# Designing a minibinder against a bacterial transcriptional repressor

The target was a bacterial transcriptional repressor.

Target sequence: MMTQTVETRLRNAGYRVTKQRTAVYQYLLSTDAHPTAETIHLSVRHRLPNISLATIYKAVDSLVDVGLVNRIQRGASSARYDAAVKDHAHCRCIGCDGVWDAPHDAMPQGTPKAFEVVHVNVEFVGYCADCRRQKLRLAPLNATIKYSSLP

Starting minibinder: PEYIEITAEEFERLYQQYRKYFDISKDGEENSTYTDPDTGVSLTALGDNSIIKTPDGKHYLYRP

Predicted structure:
Amino acid sequence: MMTQTVETRLRNAGYRVTKQRTAVYQYLLSTDAHPTAETIHLSVRHRLPNISLATIYKAVDSLVDVGLVNRIQRGASSARYDAAVKDHAHCRCIGCDGVWDAPHDAMPQGTPKAFEVVHVNVEFVGYCADCRRQKLRLAPLNATIKYSSLP
Amino acid sequence: PEYIEITAEEFERLYQQYRKYFDISKDGEENSTYTDPDTGVSLTALGDNSIIKTPDGKHYLYRP
């Protein structure tokens, strides 16, 4: 069922259906974590040993483009990803870069009339309890790949 | 996983060596390079490794 859904969405957007894209999506469906591309790579390579990190980025990019995956941006931190099984909200702590699901009832309750809604994404940005006590400096918010952590 | 800083010359040598030696078609229809539109960092697939070029002129080898 889920494999057919990813196939249809990718084809309709003009992407080829590849085992790499399918494997990345299946992993994201199987986890409650909000992994980085590097974590996705390490996990998926158990099944596809020759898959590269570049291919992981291309796969998540296509899955985000077709609305199957949410990209959760960070400042200096690497982006995080989750499967967009349905519209839902996230909480992001700018102190520690932690990501959690918000309660289901945090989503907008109405839809615009005479407008086809394809996707709704809601993000609450703030401080978790620990960081609220410490008031950490804000990280830059726009890096997709965090190369500043390279050796 | 590790990132190893390499010179521009080593980057080019690895790029040419791997493209000649390995079948890049193993990644299917995708080209070998992804460029992050926000940062400009590029990753080129070389098997399960990647070589990385940053907009500030640095180069890396990523090993999973």
């Amino acid at each position: 069922m889920m494999t057919q859904t990813v196939e249809t969405r990718l084809r309709n957007a003009g992407y080829r259906v590849t085992k790499q894209r399918t494997a990345v999506y299946q992993y994201l469906l199987s986890t409650d974590a909000h992994p980085t591309a590097e974590t996705i790579h390490l996990s998926v390579r158990h099944r596809l040993p020759n898959i590269s990190l570049a291919t992981i980025y291309k796969a998540v990019d296509s899955l985000v483009d077709v609305g199957l995956v949410n990209r959760i941006q960070r400042g200096a931190s690497s982006a995080r990803y989750d499967a967009a099984v349905k519209d839902h909200a996230h909480c992001r702590c700018i102190g520690c870069d932690g990501v959690w699901d918000a309660p289901h009832d945090a989503m907008p309750q109405g839809t615009p009339k005479a407008f086809e809604v394809v996707h709704v994404n809601v993000e609450f940005v703030g401080y978790c309890a620990d960081c609220r006590r410490q008031k950490l400096r804000l990280a830059p918010l726009n890096a997709t790949i965090k190369y500043s952590s390279l050796p | 996983p590790e990132y190893i800083e390499i010179t521009a010359e080593e980057f080019e040598r690895l790029y040419q060596q791997y493209r000649k030696y390995f079948d890049i078609s193993k990644d299917g229809e995708e080209n070998s390079t992804y460029t992050d539109p926000d940062t400009g960092v590029s990753l080129t697939a070389l098997g399960d490794n990647s070589i990385i070029k940053t907009p500030d002129g640095k180069h890396y080898l990523y090993r999973p």

All structures and binding effects described here were predicted by computation, and none was measured.

## The binder's strands and the loop before strand 1

Trial 1 made the substitutions S32L and Y60F in the starting binder. S32, in strand 1, grazed the target's A54 and K58, while Y60, in strand 4, had no lasting target contact. Predicted binding was reduced, and the starting sequence remained the working design, the best so far. The variant could not be placed reliably on the target. Leucine may have crowded the interface, or the lost tyrosine hydroxyl may have mattered to the fold.

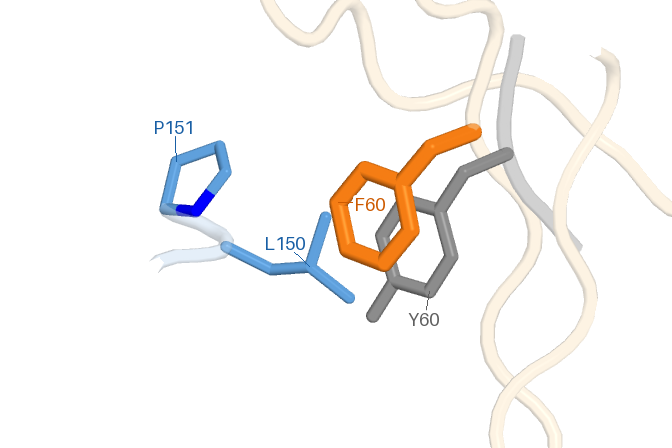
Y60F near the target's L150 and P151, with the old side chain gray, the new one orange and target residues blue. Only one of the repeated predictions is pictured each time, with dashes for its possible hydrogen bonds; some don't hold up in repeat predictions, and the text doesn't count them.

Trial 2 introduced K26D in a binder loop, where the lysine only brushed the target's Q20. The modelled interaction got stronger, and K26D entered the working design. The aspartate lay against the target's I51 and T55 and hydrogen-bonded to S52 and T55, while its backbone bonded to Q20. The binder's D27 also gained contacts with R16, Q20 and T55. A short carboxylate accepts hydrogen bonds from hydroxyls and backbone amides, which probably suited this surface better than a long, positive lysine.

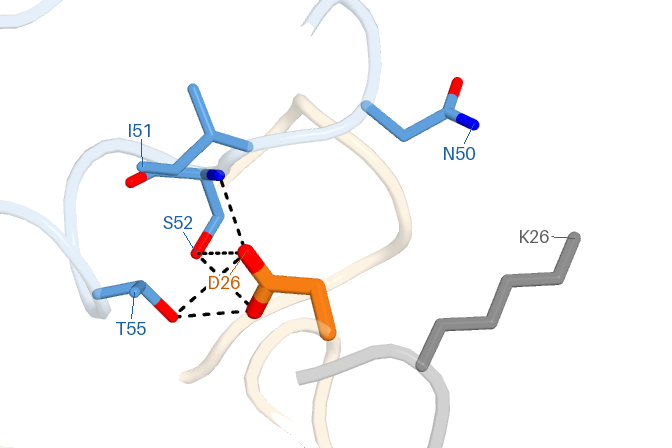
K26D with the target's N50, I51, S52 and T55.

Trial 3 tested I24N in the same loop, where the isoleucine made no persistent target contact. Predicted binding was essentially unchanged, so the substitution was not kept. Asparagine found no partner on the target either.

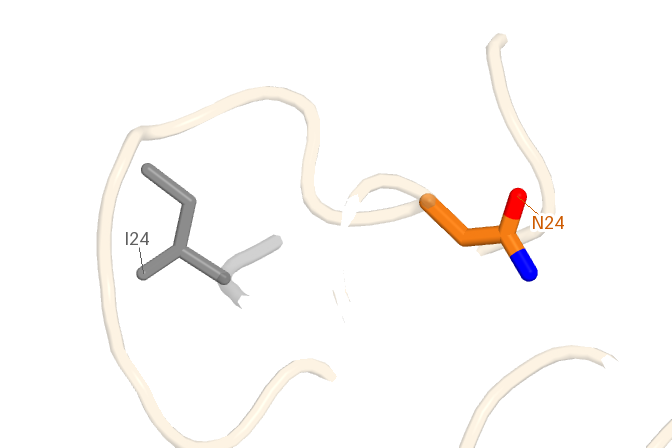
I24N, with the old binder overlaid on the new pose and no target residue close enough to draw.

## The C-terminal end and the loops

Trial 4 combined Q16E and Y62F. The binder's Q16, in helix 1, had no regular target contact; Y62, in strand 4, rested against the target's H41 and L53 and hydrogen-bonded to H41. Predicted binding improved, and both substitutions were carried forward. Phenylalanine kept the packing without the hydrogen bond, E16 stayed out of contact, and the binder's P1 left the target's L42. The ring therefore seemed more important than its hydroxyl, although the gain could have come from either substitution.

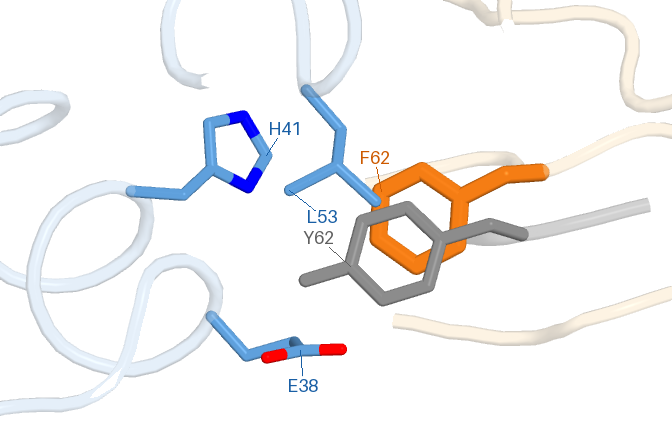
Y62F with the target's E38, H41 and L53.

In trial 5, N31K replaced a loop asparagine whose backbone hydrogen-bonded to the target's K58. The modelled interaction became much weaker, and N31 stayed. No dependable pose emerged. A positive charge near the target's K58 and R16 may have been repelled, or the loop may have needed asparagine to hold its shape.

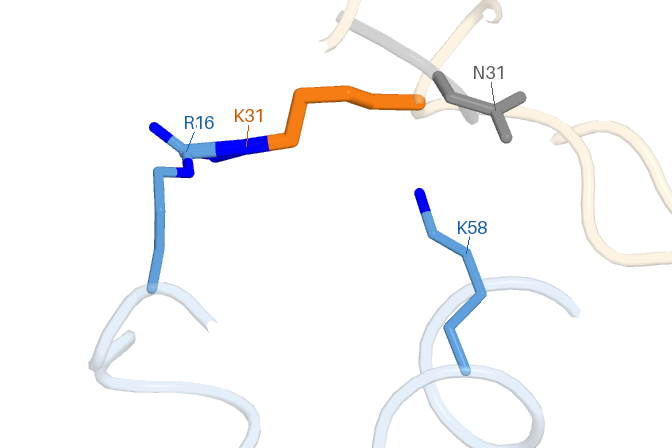
N31K with the target's R16 and K58.

Trial 6 made N49I in strand 3, at a residue in marginal contact with the target's S52. There was no appreciable change in predicted binding, and the working design stood. Isoleucine also just skimmed S52, suggesting that it had little surface to bury. The binder's Y3 gained contact with the target's L53, to no evident benefit.

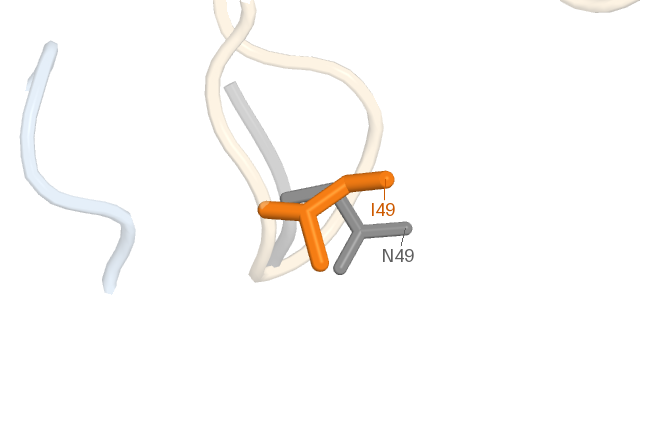
N49I, with no target residue close enough to draw.

Trial 7 paired two loop substitutions, E29Y and G47T. E29 lay along the target's R16 and formed salt bridges with R16, R21 and K58, whereas G47 lightly touched N50 and S52. Predicted binding fell sharply, and both were discarded. The model gave no trustworthy arrangement of the complex. Losing an acid among basic residues was one plausible cause; another was that branched threonine could not adopt the backbone shape that glycine allowed.

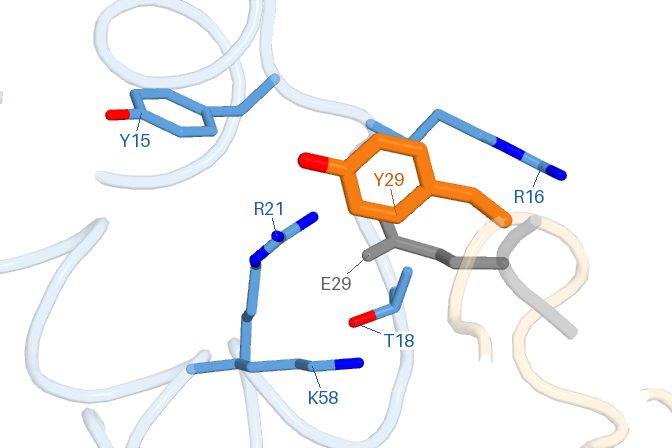
E29Y with the target's Y15, R16, T18, R21 and K58.

Trial 8 changed the binder's C-terminal end with F62L and P64T. F62 sat against the target's H41 and L53, and P64 against H41 and R45. The result was a far weaker modelled interaction, so both original residues remained. The binder's position became uncertain. Removing both a flat aromatic ring and a rigid proline probably spoiled the fit around H41, though their separate effects were unknown.

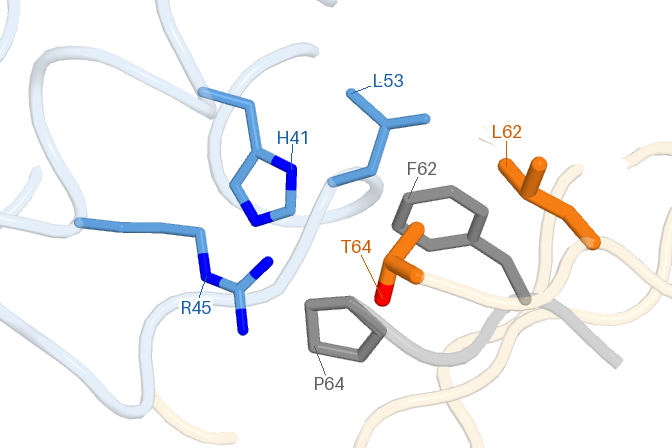
F62L and P64T with the target's H41, R45 and L53.

Trial 9 returned to I24N, now in a binder carrying Q16E and Y62F. The loop isoleucine still lacked a consistent target contact. This time predicted binding improved, and I24N joined the working design. Asparagine made no steady contact either, so the contacts did not explain the gain. The contrast with trial 3 could reflect the changed background or variation between predictions.

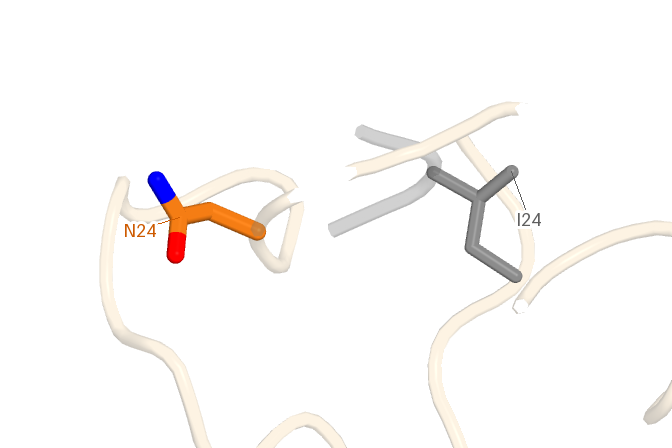
I24N in its second test, with the old binder overlaid on the new pose and no target residue close enough to draw.

Trial 10 combined S25T with F62Y. The loop residue S25 grazed the target's T55 and K58, and F62 lay against H41 and L53. The modelled interaction weakened, and neither substitution was kept. Threonine lost the light contacts, and the binder's D26 stopped packing against the target's S52. Tyrosine retained the ring's partners and added the target's E38, as did the binder's P1. Together with trial 4, this suggested a preference for phenylalanine, but neither trial changed position 62 alone.

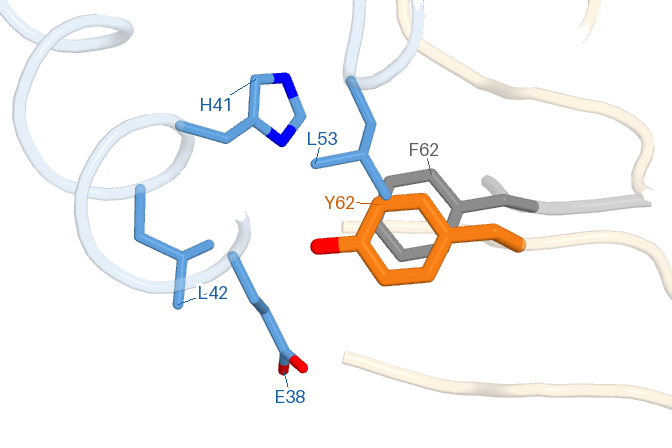
F62Y with the target's E38, H41, L42 and L53.

## Strands 1 to 3 and the connecting loops

Trial 11 placed T33E in strand 1, where threonine had no stable contact with the target. Predicted binding was greatly reduced, and T33 was retained. The variant had no convincing pose, and the contacts offered no explanation. Threonine favors strands more than glutamate does, so the cost may have arisen within the binder.

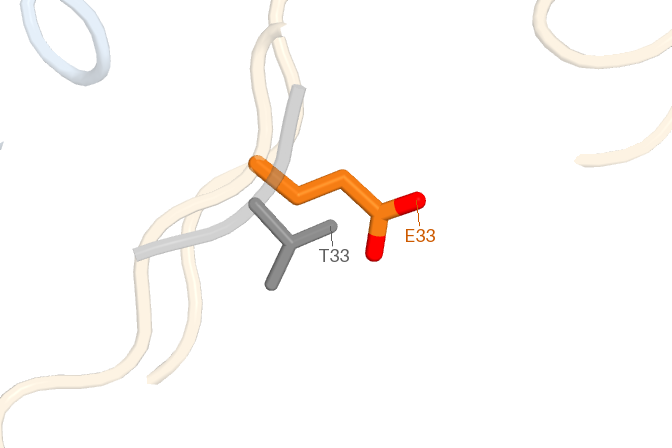
T33E, with no target residue close enough to draw.

In trial 12, D38E lengthened an acidic binder loop residue that made no sustained target contact. The modelled interaction got much weaker, and the aspartate stayed. Glutamate also remained out of contact, but the binder's Y34 lost a hydrogen bond to the target's D61. Aspartate often stabilizes turns by bonding to nearby backbone, so an extra methylene may have disturbed the loop and the adjoining strand.

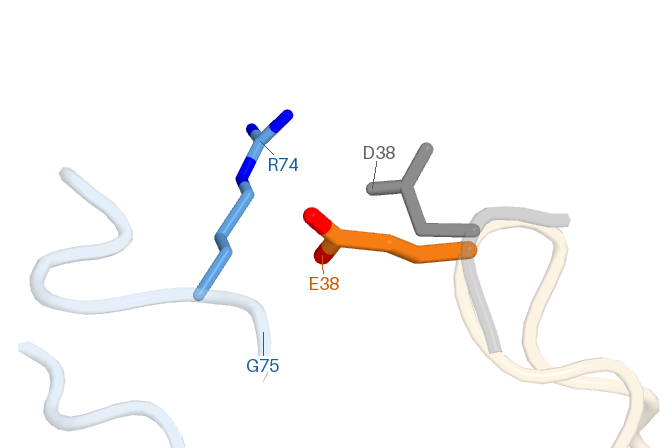
D38E with the target's R74 and G75.

Trial 13 brought together S25T and N49I. S25 brushed the target's T55 and K58, and N49 brushed S52. Predicted binding was reduced, leaving the working design as it was. T25 again lost its contacts, I49 remained at the edge of S52, and the binder's Y3 came to rest on the target's E38. N49I had been neutral alone, which cast some suspicion on S25T, but that test had used an earlier background.

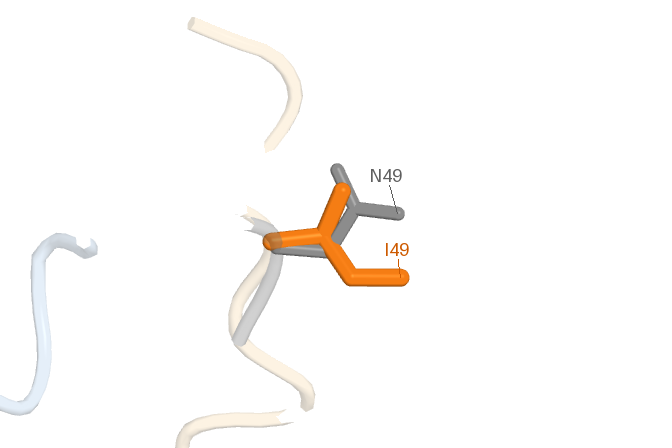
N49I, again with no target residue near enough to draw.

Trial 14 made L43F and I52L. L43, in strand 2, nestled against the target's helical residues L53, A54 and Y57; I52, in strand 3, had no lasting target contact. A large drop in predicted binding followed, and both substitutions were rejected. F43 touched A54 and Y57 but lost L53, while the binder's L52 only skimmed the target's L150. The rigid ring may have fitted this hydrophobic patch less well than leucine, or losing isoleucine may have altered the binder's own packing.

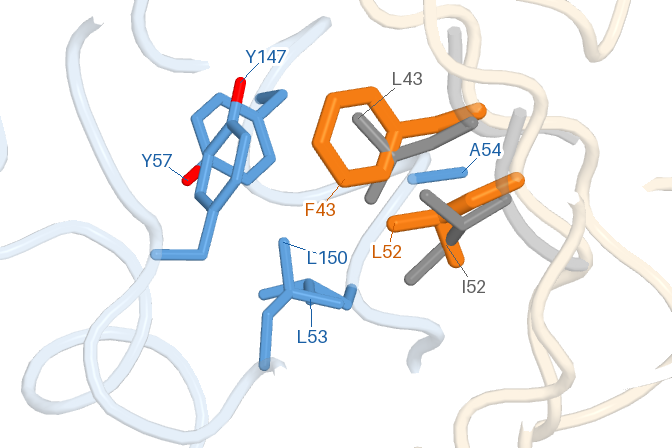
L43F and I52L with the target's L53, A54, Y57, Y147 and L150.

## The loop from position 25 to 29

Trial 15 combined S25T with H59K. S25 still lightly touched the target's T55 and K58, and H59, in strand 4, had no regular partner on the target. The modelled interaction got much stronger, and both substitutions entered the working design.

T25 grazed the target's Y15 and K59 made no steady contact, but the whole pose shifted. In the binder's helix 1, A8 now met the target's E38, and F11 met L53 and A54. The binder's D26 gave up its hydrogen bonds to Q20 and S52. Bringing the helix onto the hydrophobic patch probably outweighed those losses. S25T had fared poorly with other partners, which pointed to H59K or the combination, but H59K was never tested alone.

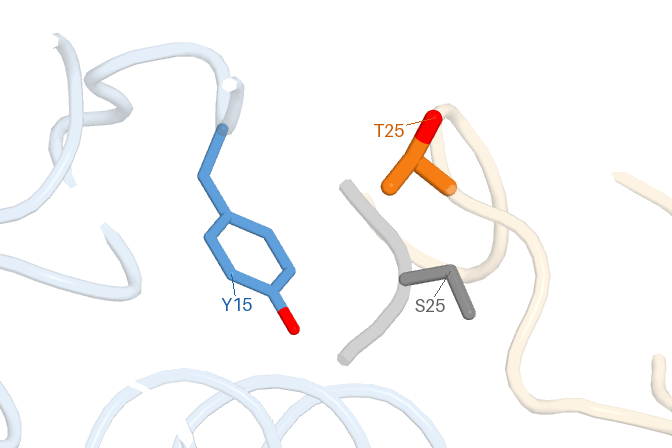
S25T with the target's Y15, the old binder overlaid on the new pose.

Trial 16 tested E29H, at a loop glutamate that now formed a salt bridge with the target's R16. Predicted binding stayed about level, and E29 was kept. Histidine held no target contact. The binder's D26 also lost R16, but its backbone bonded to R21, and D27 took up a salt bridge with R16; the binder's F22 lost a backbone hydrogen bond to K58. The loop's acids seemed able to stand in for one another, so E29 itself was dispensable in this pose.

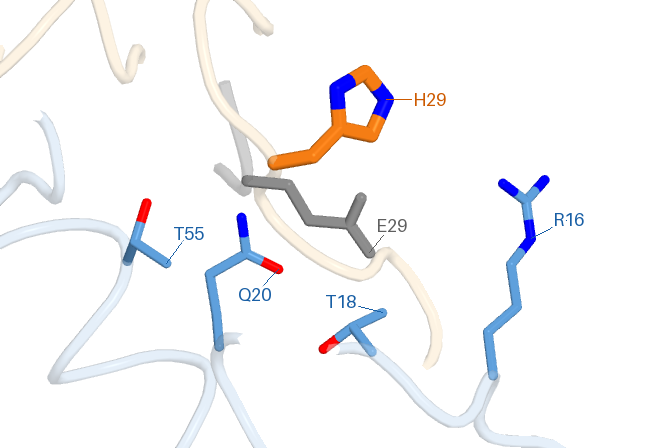
E29H with the target's R16, T18, Q20 and T55.

## Helix 1

Trial 17 paired A8Q in helix 1 with P64A at the C terminus. A8 lay against the target's E38, and P64 against H41 and R45. Predicted binding declined, and neither was adopted. Glutamine kept the contact with E38, while alanine only just reached H41 and R45. Hydrogen bonds from the binder's E12 to the target's A79 and from G28 to T55 disappeared. The smaller residue at 64 probably packed less well, though glutamine could also have nudged the helix.

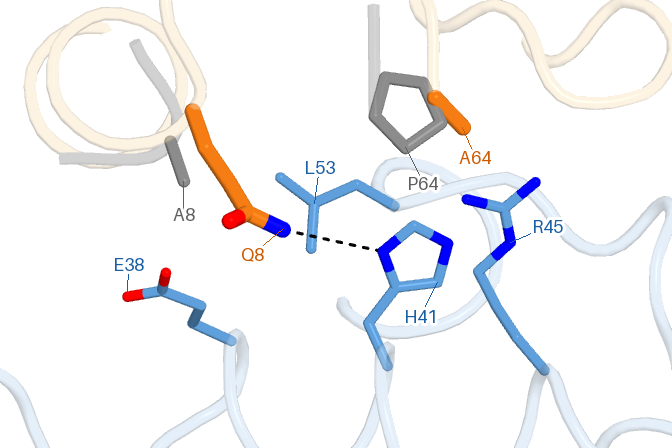
A8Q and P64A with the target's E38, H41, R45 and L53.

Trial 18 made E12D in helix 1. The glutamate lay against the target's Y57 and S78 and hydrogen-bonded to S78 and the backbone of A79. The modelled interaction weakened greatly, so E12 remained. Aspartate held none of these contacts, and the pose shifted: the binder's A8 left E38, and F11 left L53 and A54. Contacts seen in the starting design returned, from Y3 to the target's E38, E29 to R21 and Y34 to Y57. With the same charge but less reach, aspartate apparently could not anchor the helix.

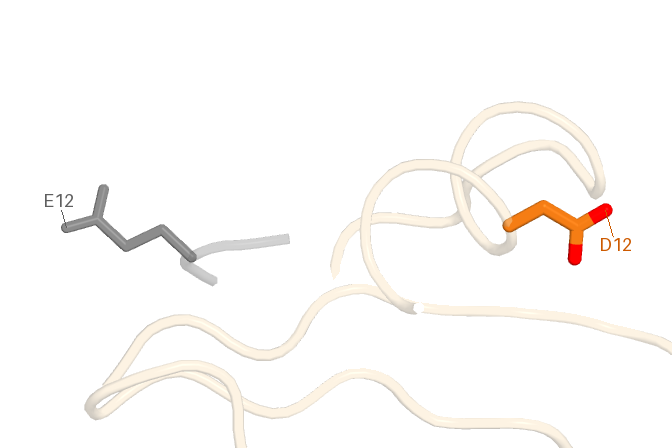
E12D, with the old binder overlaid on the new pose and no target residue close enough to draw.

Trial 19 introduced A8N alone, at the alanine beside the target's E38. Predicted binding was far lower, and the substitution was dropped. Asparagine made no stable contact, and the binder took a different pose. Size alone seemed an unlikely cause, since the larger glutamine had kept this contact. Asparagine is less favorable in helices than either alanine or glutamine, which may have unsettled helix 1.

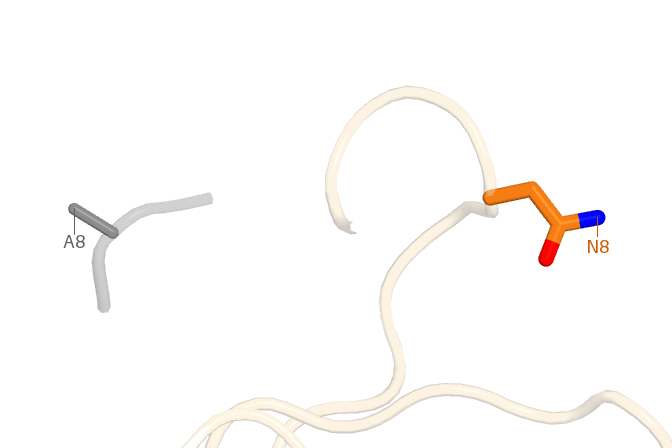
A8N, with the old binder overlaid on the new pose and no target residue close enough to draw.

## What the target wants from a binder

The best design overall came from trial 15 and carried Q16E, I24N, S25T, K26D, H59K and Y62F. Its interface was modelled with confidence, and its predicted binding was much stronger than at the start.

Final minibinder: PEYIEITAEEFERLYEQYRKYFDNTDDGEENSTYTDPDTGVSLTALGDNSIIKTPDGKKYLFRP

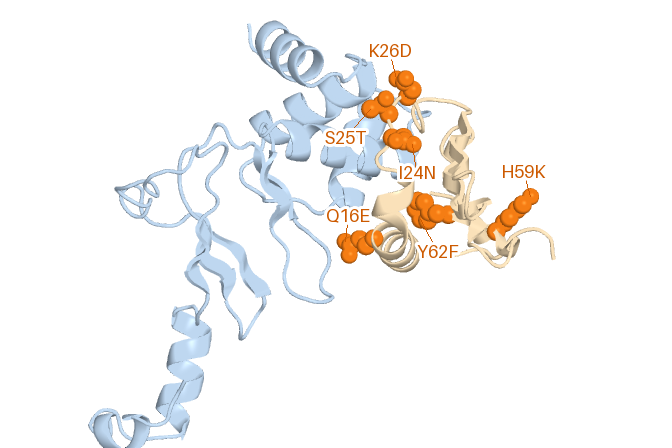
The final complex, with the target pale blue, the binder pale orange and side chains that differ from the start as orange spheres.

The predictions favored hydrophobic cover for the target's L53, A54 and Y57, shared among the binder's F11, L43 and F62. Helix 1 did best with alanine at 8 and a glutamate at 12 long enough to reach the target's S78 and A79. The binder's Y15 and R19 engaged the target's D61, and S50 bonded to the backbone of L53 and A54, although these positions and F11 were never varied.

The target's basic residues were matched by acids: the binder's D26 and E29 at R16, D27 at K58, and D48 at R45. Proline at 64 supplied packing against the target's H41 and R45.

The predictions argued against lysine at binder position 31, aspartate at 12 and asparagine at 8. Evidence against a ring at 43 or smaller residues at 62 and 64 was less direct, because those substitutions came in pairs. The models also favored keeping the binder's T33 and D38, where changes were costly even though neither residue held a steady contact with the target.